Engineer: The target is N-alpha-acetyltransferase 40 from Diptera: MRNQDDLSQGAKQRFVETAARAKNPLESLSYQSYKAPSGEEFKLICRAKSDADSKLLKWAFKLAETNVGPYYKQLKMGWQPKIKAAELNKNWARYLVAQNEKKENVAYAMFRFDMDHGDCVLYCYEMQVAAEYRRKGLGKFIMSTLEDCARLWHLEKVMLTVLNNNEASISFFKQLGYVKDEISPDVLEQADYQIFSKSMLS

The starting design is a 74-residue minibinder: SKFSIEVGGQRIEDPKEFAELLREHLGKQKSEKRLKKLKDFLMRQADKQASPESRAEVKEIIEEVYQEALAKLQ

Backbone model:
Amino acid sequence: MRNQDDLSQGAKQRFVETAARAKNPLESLSYQSYKAPSGEEFKLICRAKSDADSKLLKWAFKLAETNVGPYYKQLKMGWQPKIKAAELNKNWARYLVAQNEKKENVAYAMFRFDMDHGDCVLYCYEMQVAAEYRRKGLGKFIMSTLEDCARLWHLEKVMLTVLNNNEASISFFKQLGYVKDEISPDVLEQADYQIFSKSMLS
Amino acid sequence: SKFSIEVGGQRIEDPKEFAELLREHLGKQKSEKRLKKLKDFLMRQADKQASPESRAEVKEIIEEVYQEALAKLQ
Repeated sequence: MRNQDDLSQGAKQRFVETAARAKNPLESLSYQSYKAPSGEEFKLICRAKSDADSKLLKWAFKLAETNVGPYYKQLKMGWQPKIKAAELNKNWARYLVAQNEKKENVAYAMFRFDMDHGDCVLYCYEMQVAAEYRRKGLGKFIMSTLEDCARLWHLEKVMLTVLNNNEASISFFKQLGYVKDEISPDVLEQADYQIFSKSMLS
Repeated sequence: SKFSIEVGGQRIEDPKEFAELLREHLGKQKSEKRLKKLKDFLMRQADKQASPESRAEVKEIIEEVYQEALAKLQ
């Protein structure tokens, strides 16, 4: 029997590697403006880790700590700031940052192109919106931009992790068409998280 | 009669009930990697939560059901 899976895996690996080598993988999308229903305008900027200064990285960590730190503290895994900071500082990290009209950072996603259990994916490690900028459609806009990016680079899925006690995030991603991914931990494992995904193959 | 294992928030004292629970959950796994991760978790639970008298039997059931589920994936 021919090894059809090896050929398919090679093509998937090439898609990931090609996306990962792009200087700005969102170039055609990175400068789009988003106008909220209120009329307020936001700009998206993409930064590779090598172009992310310490101010951006400190802000990204602090926003994550503020928004999801309390959820982690309620879970068995706990809040582990050094691990979160190390994750945000990986050389492969890519940042999609939303700025308001005063050029202040108000929301971001951190993501990676990767192979995940045989799938070529865009993995969203963090998506955070500052509290005073919620309910303006920014989260939806950021995720839509990541989904368009995944399609551009021929990736199969956008994937992410949601904490089981964060009902607002679970509802938000389900509303955007995300479903529990087949690789999510089984209920017997009593994990503190689920893995969600949305297929780009339509 | 000494069979006891706690898993998934349940204490199970019947080896047949344990095997059926495992068939349900290992049988749902859709990749070999997920299946192996769940098996490894169950083996650690056996070490921590099975009665000393039944630990070997608990592990044997885990391995048997894992092999059944692995065969179904292939």

Analyst: All structures and effects on binding here come from computation rather than experiment.

Engineer: The first candidate combines G8→A in a binder loop with F41→Y and L42→R in helix 2. How does it fare?

Analyst: It is predicted to impair binding. A8 rests against target Q190, but Y41 keeps only E189 of the target L188–E189 pair that phenylalanine covers. R42, like the leucine, only grazes L188. Binder H25 and Q29 lose their hydrogen bonds to target D186, while new polar links form to target E182 and D119. No single change can be blamed.

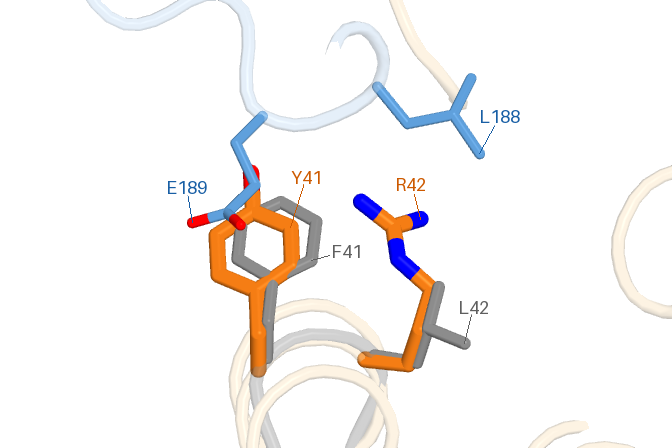
F41→Y and L42→R near target L188 and E189, with the old binder overlaid on the new pose, old side chains gray, new ones orange and target residues blue. Throughout, dashed lines are the polar contacts of just the one model drawn; the text counts only contacts that most of the models share.

Engineer: What about E17→A in helix 1?

Analyst: Predicted binding is about the same, so the start remains the reference. Neither glutamate nor alanine makes lasting contact with the target here.

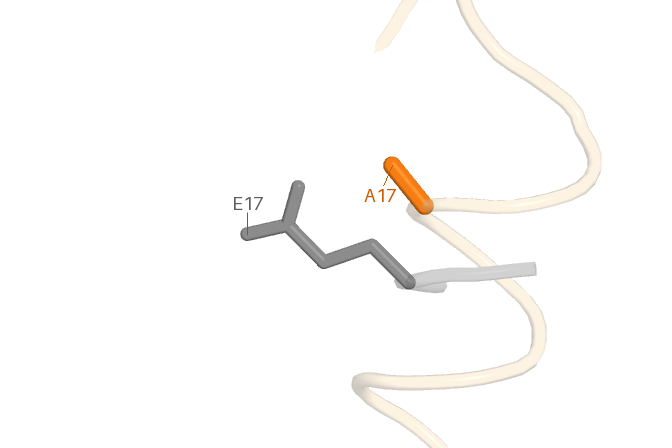
E17→A, with no target residue close enough to show.

Engineer: And H25→L, in the same helix?

Analyst: That is a predicted loss. Histidine hydrogen-bonds to target D186 and lies against both it and L188. Leucine keeps the L188 contact but has no polar group for the carboxylate. Binder Q29 also lets go of D186, so losing this acid's partners probably outweighs the new links elsewhere.

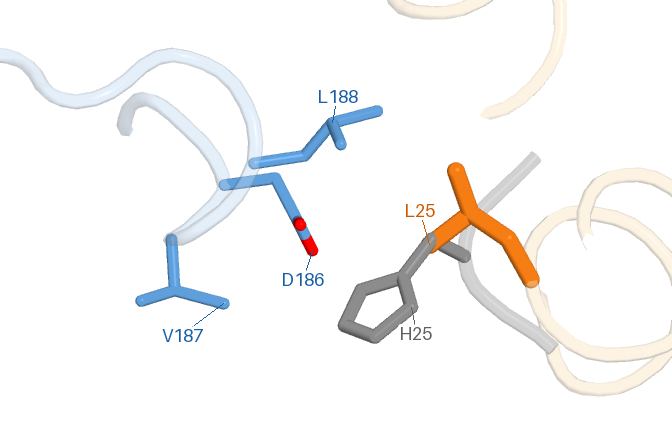
H25→L beside target D186, V187 and L188.

Engineer: What does F41→K do in helix 2?

Analyst: It underperforms badly in silico. The candidate cannot be placed reliably on the target, so its contacts are unknown. Lysine might seem suited to target E189, but it probably cannot replace the ring's broad nonpolar contact with that side chain and L188.

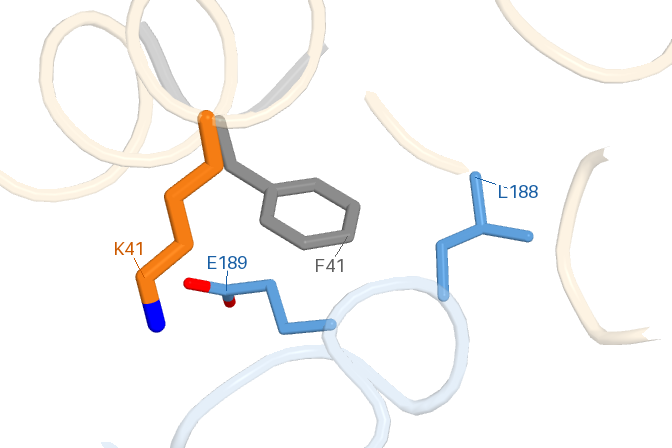
F41→K overlaid on the reference pose, near target L188 and E189.

Engineer: How about G9→Y in the loop?

Analyst: There is little predicted difference, and glycine stays. Tyrosine leans on target Q190, which glycine only brushes, but that added contact appears to count for little.

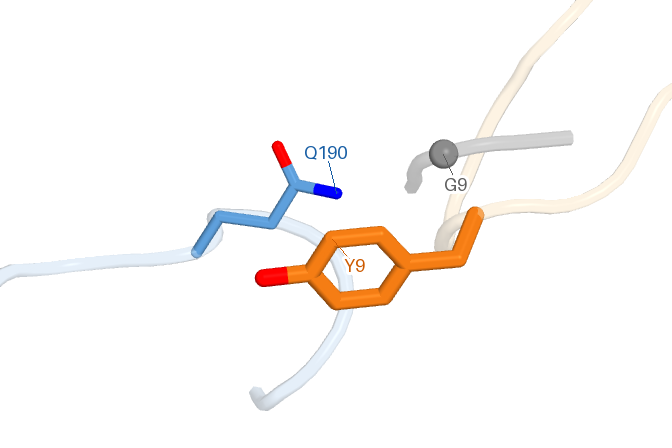
G9→Y beside target Q190.

Engineer: Suppose the loop change Q29→M comes with F41→P and L42→A in helix 2?

Analyst: The predicted loss is large, with no dependable pose to inspect. Methionine cannot reproduce glutamine's hydrogen bond to target D186, and alanine shortens a side chain near target L188. Proline removes the ring at binder position 41 and tends to disrupt helices. Any of these could contribute.

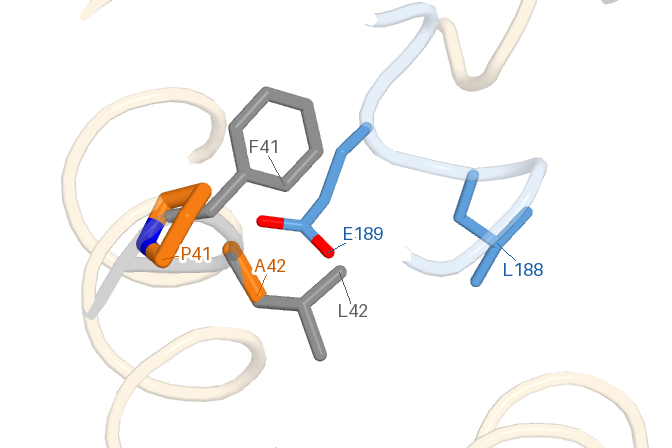
F41→P and L42→A overlaid on the reference pose, near target L188 and E189.

Engineer: What happens with R34→L in helix 2?

Analyst: It roughly ties the reference in silico and is not kept. Arginine touches target I183 and P185, hydrogen-bonds to the S184 backbone and forms a salt bridge with E189. Leucine retains only I183. However, binder K37 takes over the bridge to E189, which may compensate.

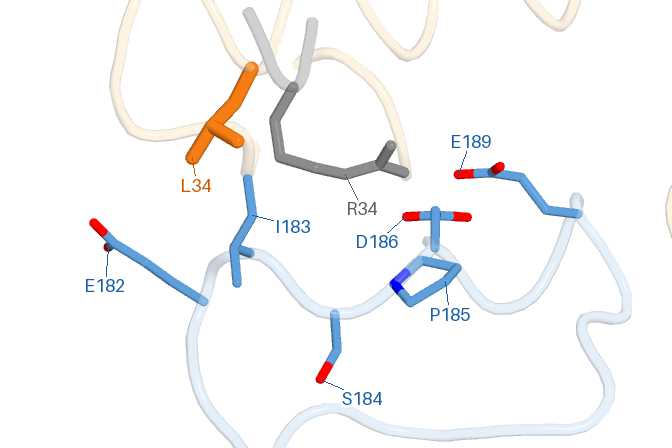
R34→L beside the target stretch from E182 to D186, and E189.

Engineer: And F41→L?

Analyst: It is predicted to impair binding. Leucine still meets target E189 but loses L188, as tyrosine does in the first candidate. Being nonpolar seems insufficient here, and phenylalanine's particular shape probably lets it span both.

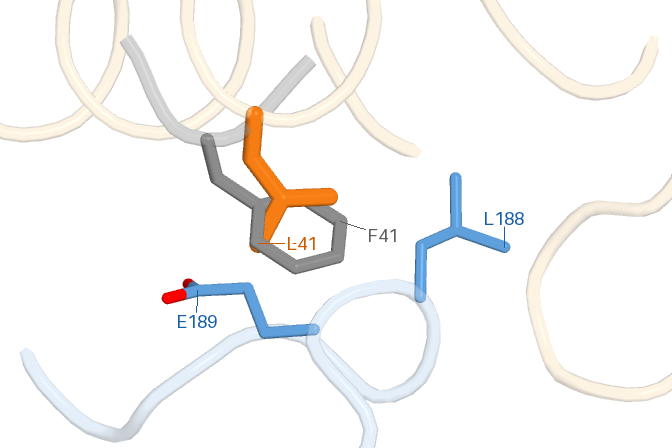
F41→L near target L188 and E189.

Engineer: What about Q29→K, in the loop between the helices?

Analyst: That gives a predicted gain and becomes the reference. Glutamine's hydrogen bond to target D186 gives way to a salt bridge, with the lysine also lying against that residue. A positive charge plausibly suits this acid better than a neutral amide.

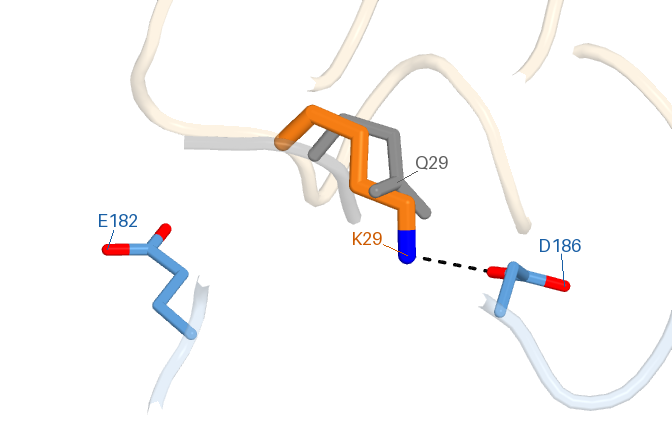
Q29→K near target E182 and D186.

Engineer: Next is G8→Q in the loop, with K33→H and R34→W in helix 2. What results?

Analyst: A large predicted loss, and the placement on the target is too uncertain to read. In the reference, G8 skims target L188 and Q190, K33 meets target H117, and R34 meets target E182 and I183. Added bulk or reduced positive charge could be responsible, but the changes cannot be separated.

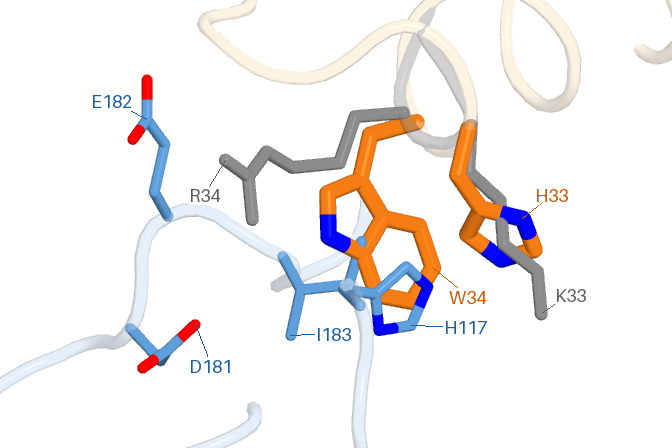
R34→W and K33→H overlaid on the reference pose, near target H117, D181, E182 and I183.

Engineer: How do the loop changes G9→S and K30→Y fare with K33→R?

Analyst: Predicted binding hardly moves, so the reference stands. S9 hydrogen-bonds to target Q190, and binder position 30 switches from target E182 to D186. R33 adds a hydrogen bond to the target H117 backbone and a salt bridge to E182. Binder K28 replaces K29 in bridging to D186. New contacts need not add up to a predicted gain.

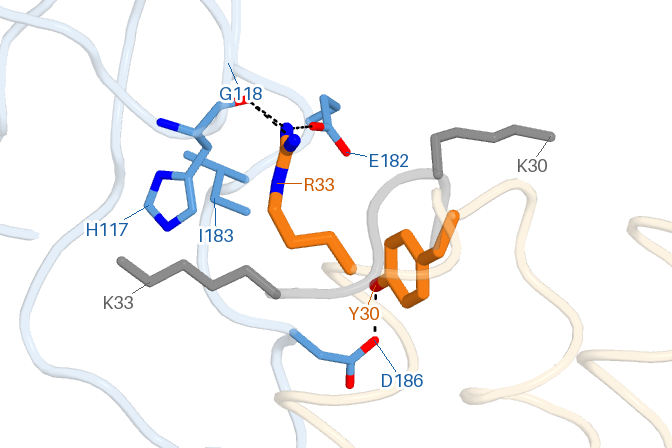
K33→R and K30→Y among target H117, G118, E182, I183 and D186.

Engineer: And K30→Y alone?

Analyst: It outperforms the reference in silico and is carried forward. Lysine lies against target E182 and bonds to it through the binder backbone, whereas tyrosine rests on target D186 and hydrogen-bonds there. Binder K28 again takes over from K29, and binder K33 gains salt bridges to target D119 and E182. This wider rearrangement may explain the benefit, which G9→S and K33→R together apparently cancel.

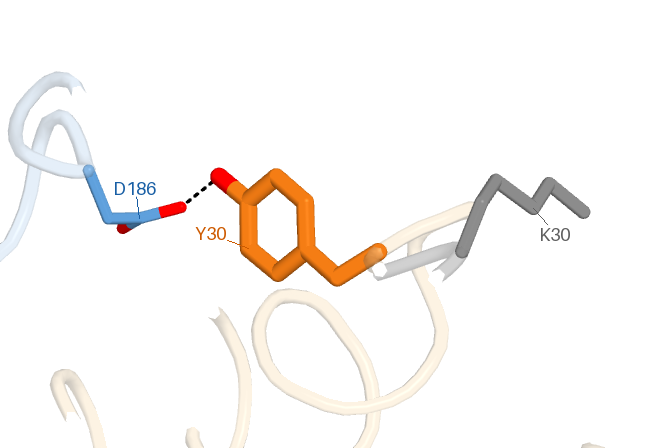
K30→Y beside target D186, with the old binder overlaid on the new pose.

Engineer: What does K37→Y do in helix 2?

Analyst: It is predicted to impair binding severely. Both side chains touch target H117 and I183, but tyrosine loses lysine's hydrogen bond to the I183 backbone. That bond, and a positive charge near an acidic surface, may be what the ring cannot replace.

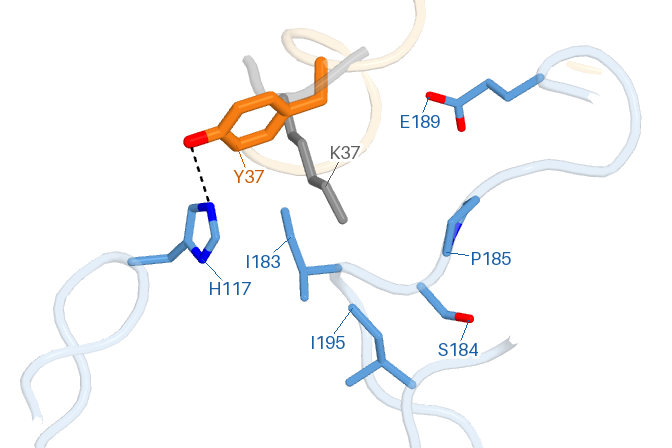
K37→Y among target H117, I183, S184, P185, E189 and I195.

Engineer: How about L22→S in helix 1?

Analyst: The predicted effect is negligible, and leucine stays. It only grazes target L188 and serine has no persistent contact, so little seems to be at stake at the interface.

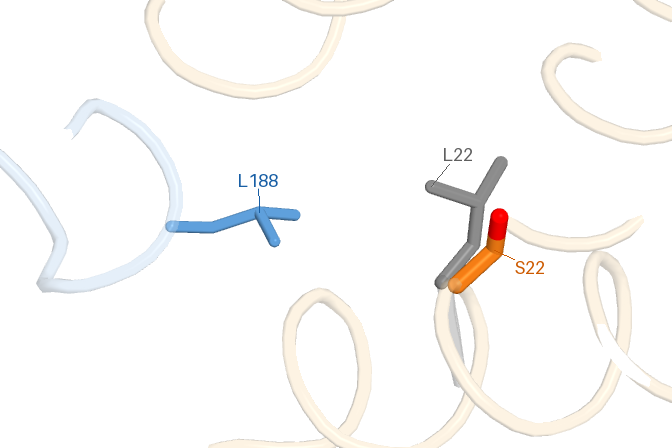
L22→S near target L188.

Engineer: And G8→L in the loop?

Analyst: It underperforms sharply in silico. Leucine presses against target V187, L188 and Q190, where glycine makes scant contact. Meanwhile, binder G9 loses a backbone hydrogen bond to Q190, and binder H25 no longer rests against target D186. The loop may need glycine's small size or flexibility to sit well.

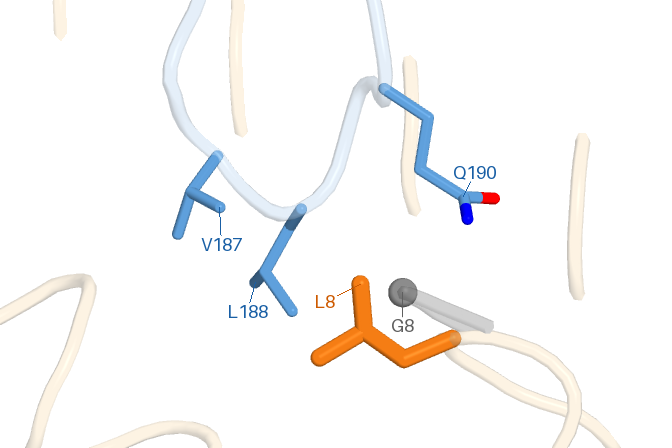
G8→L beside target V187, L188 and Q190.

Engineer: What about H25→R in helix 1, with R34→A and K39→Y in helix 2?

Analyst: The combination is predicted to improve binding and becomes the reference. R25 trades histidine's hydrogen bond for a salt bridge to target D186, keeps L188 and adds V187. A34 retains only target E182 from arginine's broad set of contacts, and binder position 39 has no stable contact before or after.

Elsewhere, binder K37 bridges to target E189, and binder G8 forms a backbone-to-backbone hydrogen bond with target L188. Binder K29 regains D186 as K28 and Y30 release it. R25 is a plausible contributor, but no candidate isolates it.

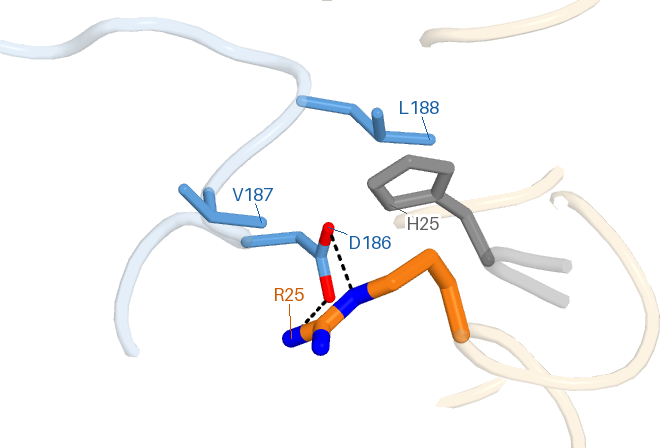
H25→R beside target D186, V187 and L188.

Engineer: Which design is best overall?

Analyst: That last candidate, which far outperforms the start in silico and has a confidently predicted interface. It carries H25→R, Q29→K, K30→Y, R34→A and K39→Y.

Its sequence is: SKFSIEVGGQRIEDPKEFAELLRERLGKKYSEKALKKLYDFLMRQADKQASPESRAEVKEIIEEVYQEALAKLQ

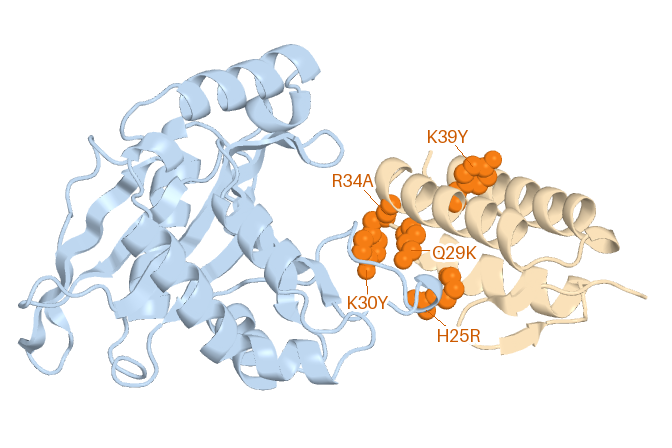
The final complex, with the target pale blue, the binder pale orange and side chains that differ from the start as orange spheres.

Engineer: What does this target want from a binder?

Analyst: The predictions favor positive side chains facing its acids, with nonpolar contact around its L188. Binder R25 and K29 pair with target D186, and binder K33 with target D119 and E182. Binder K37 reaches target E189 and the I183 backbone. Around L188 sit binder V7, L21, R25 and F41, while the backbone of binder G8 and G9 bonds to target L188 and Q190.

Tyrosine is favored at binder position 30, although its D186 contacts do not persist in the final design. Position 34 can do without arginine, perhaps because K37 covers for it, and positions 9, 17 and 22 tolerate the single changes tried.

The predictions argue against bulk at binder position 8, leucine at 25 and tyrosine at 37, and against replacing F41, since every candidate that does so underperforms in silico.